# Minibinder variants against a Streptomycetaceae cold-shock protein

The target is a cold-shock protein from Streptomycetaceae.

Target sequence: MSYDNKAEGQVKWFNSEKGFGFIAQDSEPDKPLPDVFVHYSAIIVEPGKYRELVDGQRVRFLITRGQKGLQAEEVEPLSKPVQGAHHRH

Starting binder sequence: MTLKERKFLFDAISRYMHKYERQGYSEKRIFELAYDFAEREFEKKFGRKLSEKEMMDVMLEANFTFKAEMKLKKLKKKLGLNR

Here is the predicted structure of the unmutated complex.
């Protein structure tokens, strides 16, 4: 499997209600890369977890070049989002 | 989806994106609002529901075009500021 096909970045924004958002790819300041669309169905999650992301979350993913721009596939969260500070029991 | 339906939806999305951009909304809100309002306008016009696939396919095309137009607008503003 080619490691060179994997990209990394941060979730620019994700709408959990609608199930989509965009990822800002890691890039050099003088060589910006386009944002990459992510649909919730492309997110790799543990069984029983919601397919969702949070703004600023680091991710690794494959890029597919579609007719309408770049789309992410096999989106792997590299850090777990911190649940709200409110931990209730 | 027919060509007439696709053109109507594309045009509606584009109009809402430009409207909300002029009102200073974030990229996230522009996308979200254009999605909601264009979907409603389409369904009212044609009397049928859009599938998620149909809606998203046209949204992504319109967003790609919108982003390109915003880059051009930013360049024109930059040139005006050099006076």
């Amino acid at each position: 499997m080619s490691y060179d096909n994997k990209a990394e970045g941060q979730v620019k924004w994700f709408n959990s209600e609608k199930g989509f958002g965009f990822i800002a790819q890691d890039s050099e300041p003088d060589k910006p890369l386009p944002d990459v669309f992510v649909h919730y169905s492309a997110i790799i999650v543990e069984p029983g977890k919601y397919r969702e992301l949070v703004d600023g979350q680091r991710v690794r993913f494959l890029i597919t070049r579609g007719q309408k721009g770049l789309q992410a596939e096999e989106v792997e969260p590299l850090s777990k989002p911190v649940q709200g500070a409110h931990h209730r029991h | 989806m027919t060509l007439k339906e696709r053109k109507f939806l594309f045009d509606a999305i584009s109009r809402y994106m430009h409207k909300y951009e002029r009102q200073g909304y974030s990229e996230k809100r522009i996308f979200e609002l254009a999605y909601d309002f264009a979907e409603r306008e389409f369904e009212k016009k044609f009397g049928r529901k859009l599938s998620e696939k149909e809606m998203m396919d046209v949204m992504l095309e319109a967003n790609f075009t919108f982003k390109a137009e915003m880059k051009l607008k930013k360049l024109k503003k930059k040139l005006g500021l050099n006076r």

All structures and binding changes here are computed predictions, not laboratory measurements.

## M56T and L60R

The model's output for M56T with L60R is severely impaired binding. In the parent sequence, both positions lie on helix 3 against target Phe37, with Met56 also touching target Phe20 and Leu60 touching target Lys68. The variant cannot be placed reliably on the target. Lost hydrophobic packing is a plausible cause, but the two changes cannot be separated. The parent sequence stays.

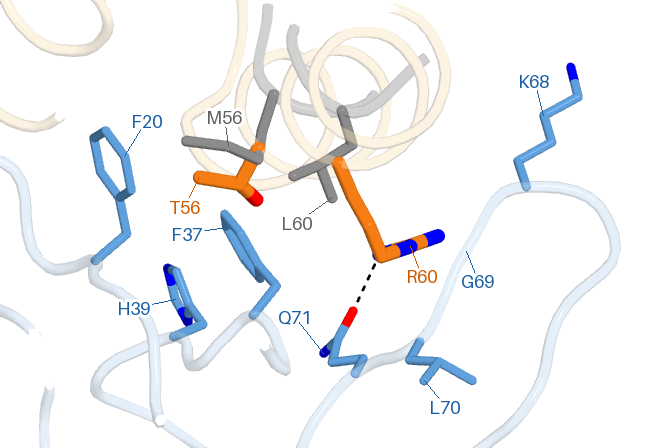
L60R and M56T near target Phe20, Phe37 and Lys68, with old side chains gray, new ones orange and target residues blue. The close-ups each come from a single predicted structure, whose polar contacts are dashed; the text goes by what most predictions agree on, which may be fewer bonds.

## F31A and K76A

The thing to know about F31A with K76A is that the pair is predicted to strengthen the interaction. On helix 2, Phe31 lies against target Trp13, Phe20 and Phe22, and alanine keeps the first two contacts. Binder Glu32, Met56 and Met59 gain packing on target Asn15, His39 and Phe20, respectively, so removing the ring may let the helices settle better. Position 76 makes no lasting target contact, though its contribution is not tested separately. This variant becomes the parent sequence.

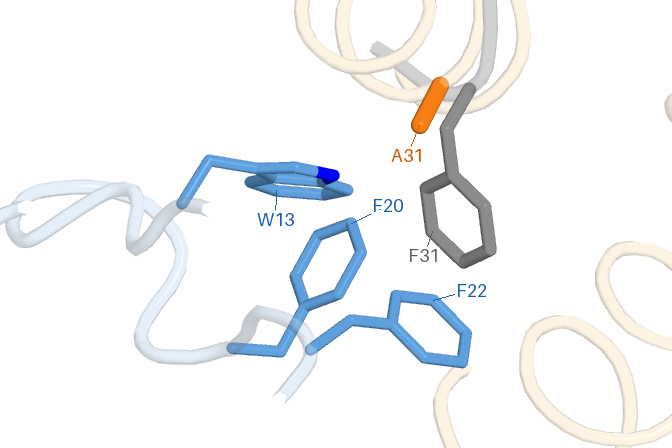
F31A beside target Trp13, Phe20 and Phe22.

## K28Q, Y35L and F64M

Introduce K28Q, Y35L and F64M, and what you get is a steep decline in predicted binding. On helix 2, Lys28 rests on target Trp13, and Tyr35 on target Lys18 and Phe20. On helix 3, Phe64 meets target Phe22, Asp35, Gly69 and Leu70. The variant has no dependable bound structure, perhaps because two interface rings disappear at once. None of the changes is kept.

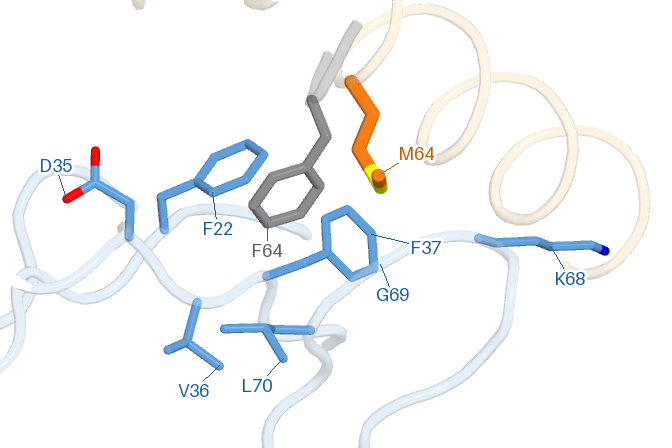
F64M among target Phe22, Asp35, Gly69 and Leu70.

## N63M

For binding to the target, N63M is predicted to be beneficial. Both side chains at this helix 3 position touch target Phe22, but flexible, nonpolar methionine probably suits an aromatic face better than a polar amide does. Binder Glu27 gains packing on target Trp13 and binder Phe64 on target Lys68, while binder Leu60 leaves target Gly69. Met63 joins the parent sequence.

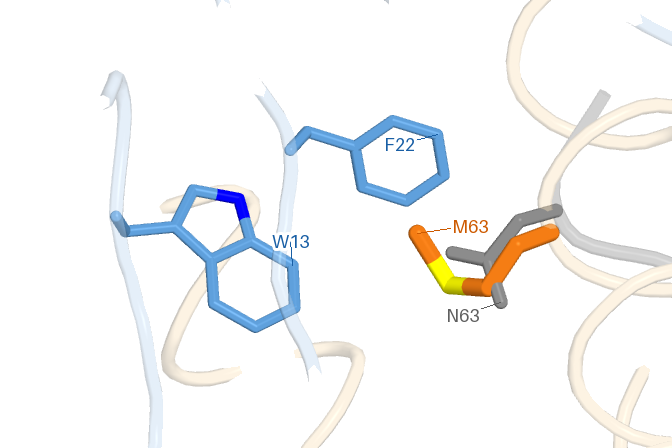
N63M near target Trp13 and Phe22.

## E32I, E61D and F64A

The model reports impaired binding for E32I, E61D and F64A. On helix 2, Ile32 trades a hydrogen bond to target Asn15 for packing on Asn15, Lys18 and Phe20. On helix 3, Asp61 still touches target Lys68. Ala64 only grazes that lysine, whereas Phe64 meets it along with target Phe22, Phe37, Gly69 and Leu70. Emptying this site seems the likeliest cost, and new contacts to target Tyr40 and Lys68 elsewhere do not make up the deficit. The parent sequence stands.

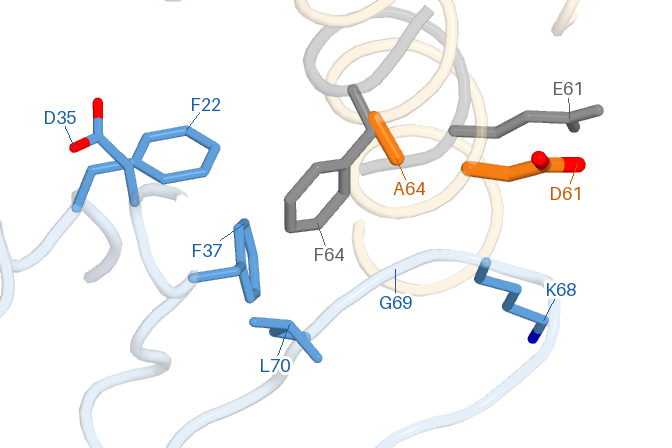
F64A and E61D near target Phe22, Phe37, Lys68 and Leu70.

## E32Q, M56H and F64Y

Taken together, E32Q, M56H and F64Y leave the predicted interaction about where it was. Gln32 loses the hydrogen bond to target Asn15. His56 gives up target Phe37 but hydrogen-bonds to target His39 and the Lys18 backbone. Tyr64 keeps most of phenylalanine's packing and adds hydrogen bonds to the target backbone at Asp35, Phe37 and Leu70. Burying polar groups costs them their bonds to water, which may explain why the extra hydrogen bonds bring no net gain. The changes are not adopted.

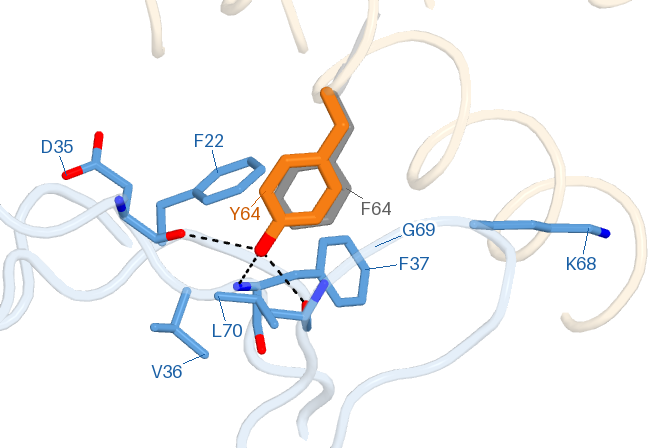
F64Y with target Phe22, Asp35, Phe37 and Leu70.

## E32K

Introduce E32K and the model gives no real shift in binding. Lysine loses glutamate's hydrogen bond to target Asn15 and only brushes target Asn15 and Glu17. Since even charge reversal is tolerated, that bond probably contributes little. The parent sequence keeps Glu32.

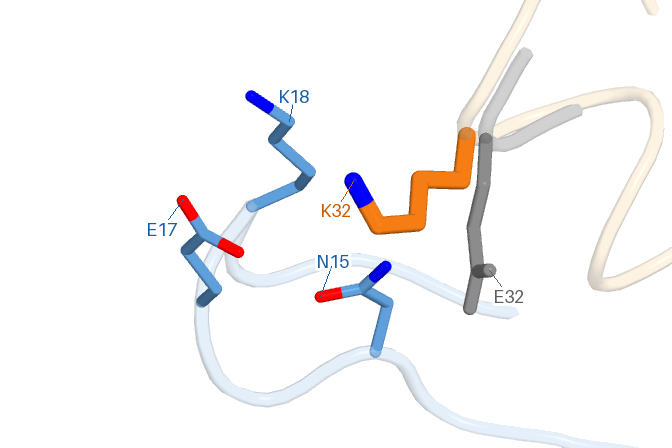
E32K near target Asn15, Glu17 and Lys18.

## E32Y and Y35Q

For predicted binding, E32Y with Y35Q is detrimental. Tyr32 exchanges the bond to target Asn15 for packing on target Glu17 and Lys18. Gln35 still touches target Lys18 but loses Phe20. Given the tolerance of position 32 for lysine, the missing ring at binder position 35 is the stronger suspect, although Tyr32 may contribute. Neither change is kept.

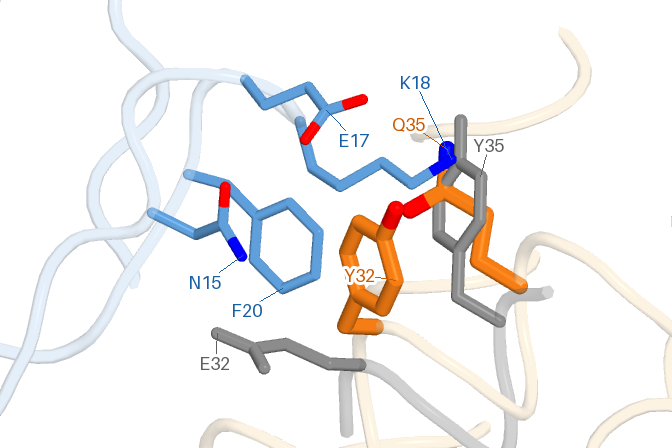
E32Y and Y35Q beside target Asn15, Glu17, Lys18 and Phe20.

## M56L

The model's output for M56L is essentially unaltered binding. Leucine keeps methionine's contacts with target Phe20 and His39 but does not reach Phe37, and binder Glu27 loses its packing on target Trp13. A similarly sized hydrophobic side chain apparently serves well enough here. Met56 remains.

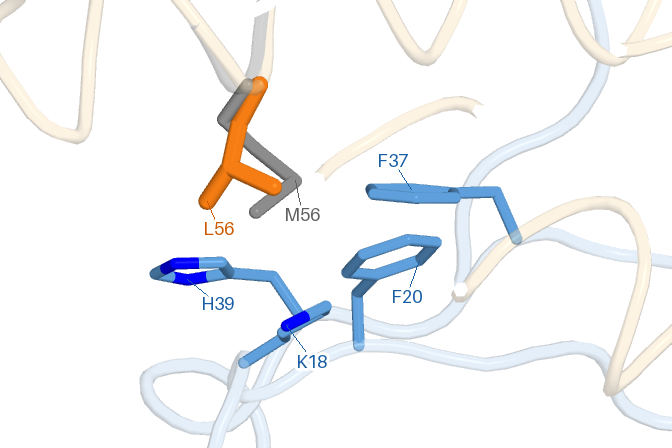
M56L among target Phe20, Phe37 and His39.

## K67E

What stands out about K67E is that it greatly weakens the predicted interaction. On helix 3, Lys67 packs on target Phe22 and forms a salt bridge with target Asp35, despite lying near the like-charged target Lys12. Glutamate holds no stable contact. Binder Glu27 also loses its hydrogen bond to target Trp13, and binder Phe64 leaves target Leu70. Repulsion from target Asp35 likely outweighs any attraction to Lys12 and unsettles the neighboring contacts. Lys67 stays.

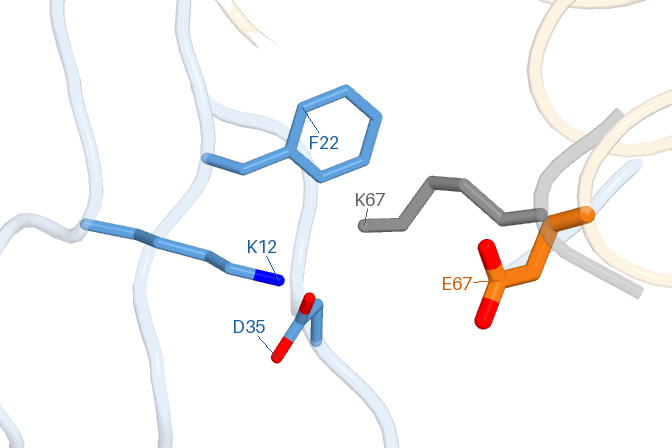
K67E near target Lys12, Phe22 and Asp35.

## L60W and F64W

Introduce L60W and F64W, and the predicted result is a decline in binding. Trp60 keeps leucine's contacts with target Phe37 and Gln71 and adds Lys68 and Gly69. Trp64 reaches target Pro34 and Asp35 and hydrogen-bonds to the Leu70 backbone, but leaves Phe22 and Phe37. Two large rings one helical turn apart may be too bulky to preserve that aromatic packing. The parent sequence is unchanged.

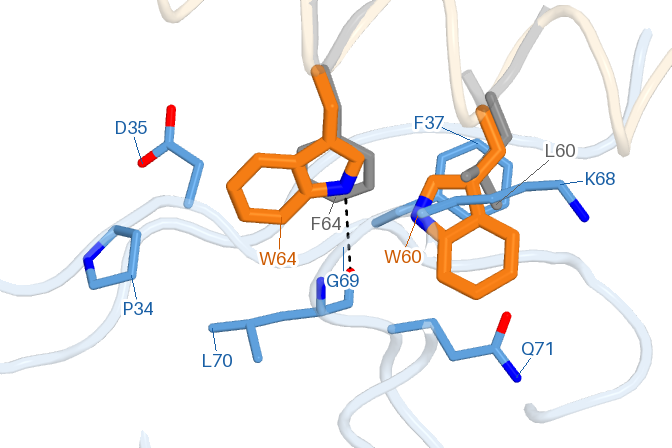
F64W and L60W among target Pro34, Phe37, Lys68, Leu70 and Gln71.

## A31V, M63E and F64M

For binding, A31V, M63E and F64M together are predicted to be highly detrimental. Val31 keeps alanine's contacts. Glu63 still touches target Phe22, but puts a negative charge against a nonpolar ring. Met64 loses phenylalanine's broad packing and only skims target Lys68 and Gly69. Binder Glu27 also lets go of target Trp13. The changes at 63 and 64 are both plausible causes, and all three are dropped.

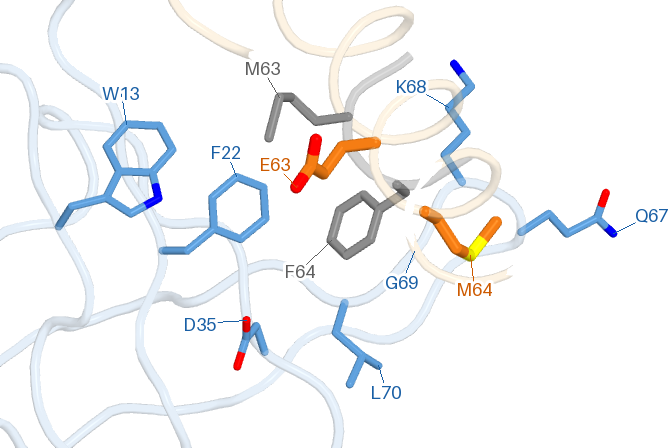
F64M and M63E near target Phe22, Lys68, Gly69 and Leu70.

## E27V and F64I

The model returns sharply impaired binding for E27V with F64I. On helix 2, Glu27 forms a salt bridge with target Lys12 and both hydrogen-bonds to and packs on target Trp13. Valine can make neither polar interaction and hardly reaches Trp13. Ile64 makes only glancing contact with target Phe22 and Lys68, suggesting that hydrophobicity cannot replace a flat ring. Either loss could dominate, and the parent sequence stays.

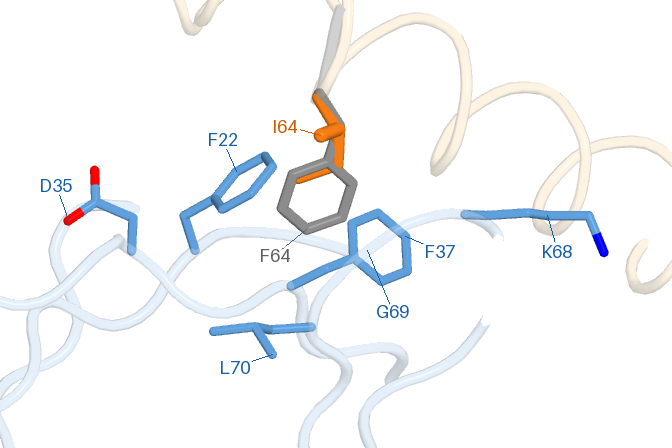
F64I beside target Phe22, Phe37 and Lys68.

## E27Q, E32I and E61D

The combination of E27Q, E32I and E61D is predicted to weaken the interaction considerably. Gln27 has glutamate's length without its charge, and it retains only faint contact with target Lys12 and Trp13. Ile32 again packs on target Asn15, Lys18 and Phe20, and Asp61 gains a salt bridge with target Lys68. The other two changes also appear in the milder decline with F64A, which points toward the lost carboxylate at 27 without isolating it. The variant is set aside.

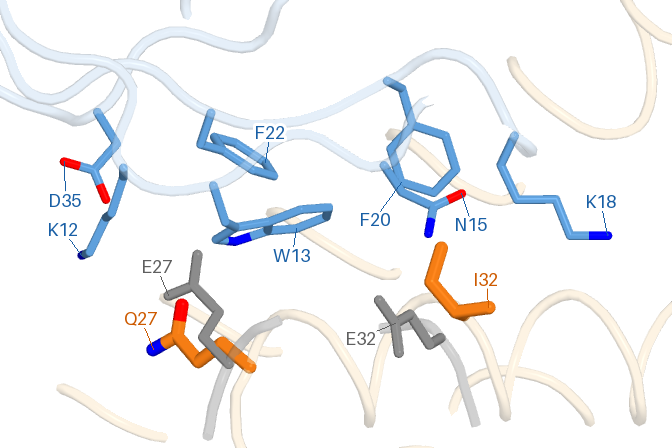
E27Q and E32I near target Lys12, Trp13, Asn15 and Phe20.

## K44R, E52Y and L60K

Introduce K44R, E52Y and L60K, and what you get is an improvement in predicted binding. On helix 3, Glu52 scarcely touches target Tyr40, whereas Tyr52 packs on Tyr40 and His39 and hydrogen-bonds to His39 and the target's Lys18 backbone. Lys60 keeps leucine's packing on target Phe37 and adds a hydrogen bond to target Gln71. Both residues combine a nonpolar body with a polar tip, which may suit this mixed surface. Position 44, on helix 2, has no lasting target contact before or after. Credit cannot be divided among the changes, and all three enter the parent sequence.

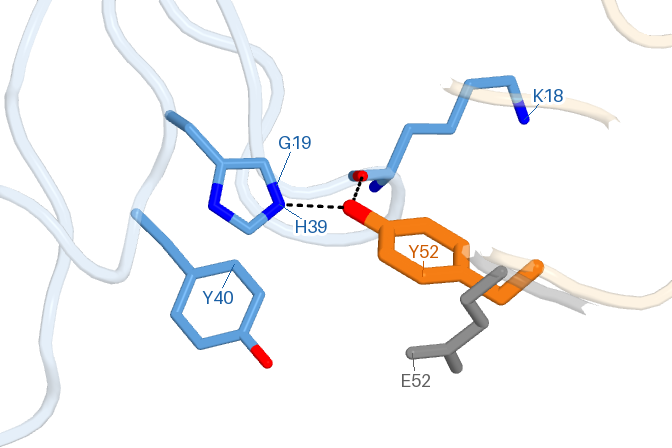
E52Y with target Lys18, His39 and Tyr40.

## E27D, Y35I and D36Q

For predicted binding, E27D, Y35I and D36Q are strongly detrimental as a set. All lie on helix 2. They shorten the acid that reaches target Lys12 and Trp13, remove the ring against target Lys18 and Phe20, and neutralize a salt bridge to Lys18. The model finds no trustworthy bound arrangement, so there are no new contacts to show which matters most. The parent sequence is retained.

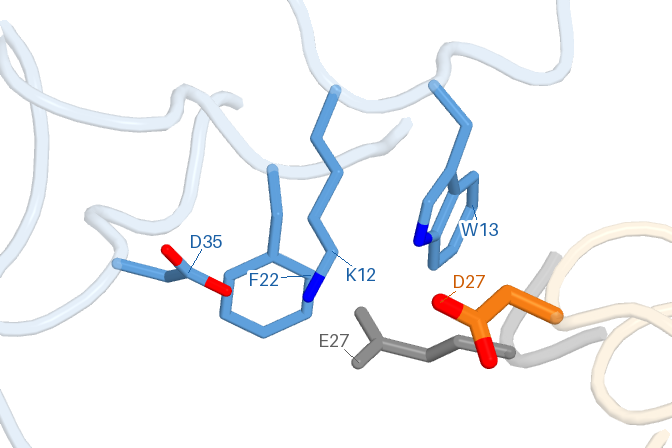
E27D overlaid on the parent's bound structure, near target Lys12, Trp13 and Asp35.

## The resulting design

The best design carries F31A, K44R, E52Y, L60K, N63M and K76A. Its interface is modelled with confidence, and its predicted binding is far better than that of the starting binder.

Final binder sequence: MTLKERKFLFDAISRYMHKYERQGYSEKRIAELAYDFAEREFERKFGRKLSYKEMMDVMKEAMFTFKAEMKLKKLAKKLGLNR

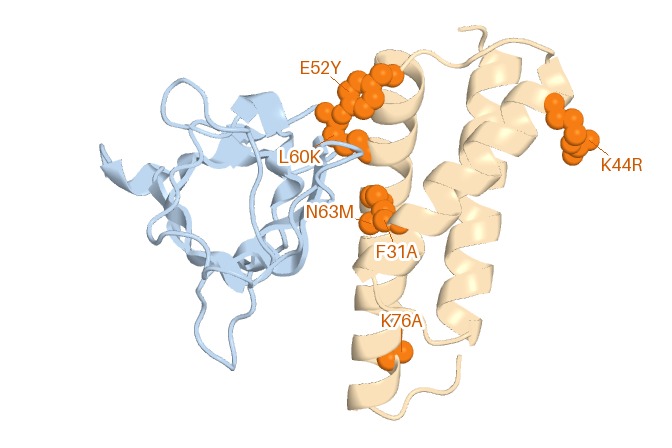
The final complex, with the target pale blue, the binder pale orange and side chains that differ from the start as orange spheres.

## What the predictions favor

The target offers an aromatic surface of Trp13, Phe20, Phe22 and Phe37, met by binder helices 2 and 3. The predictions favor a ring at binder position 64, either phenylalanine or possibly tyrosine, along with Tyr35 and Met63. Small alanine fits at 31, and methionine or leucine at 56. Around this core, they favor binder Lys67 opposite target Asp35 and binder Glu27 opposite target Lys12 and Trp13. Binder Tyr52 and Lys60, supported as part of a combination, add packing and hydrogen bonds near target His39 and Gln71. Position 32 appears permissive.

The clearest thing to avoid is a negative charge at binder position 67. On evidence from combined changes, the predictions also disfavor replacing binder Glu27 or Tyr35, putting an aliphatic residue at 64, and pairing Trp60 with Trp64 or Thr56 with Arg60.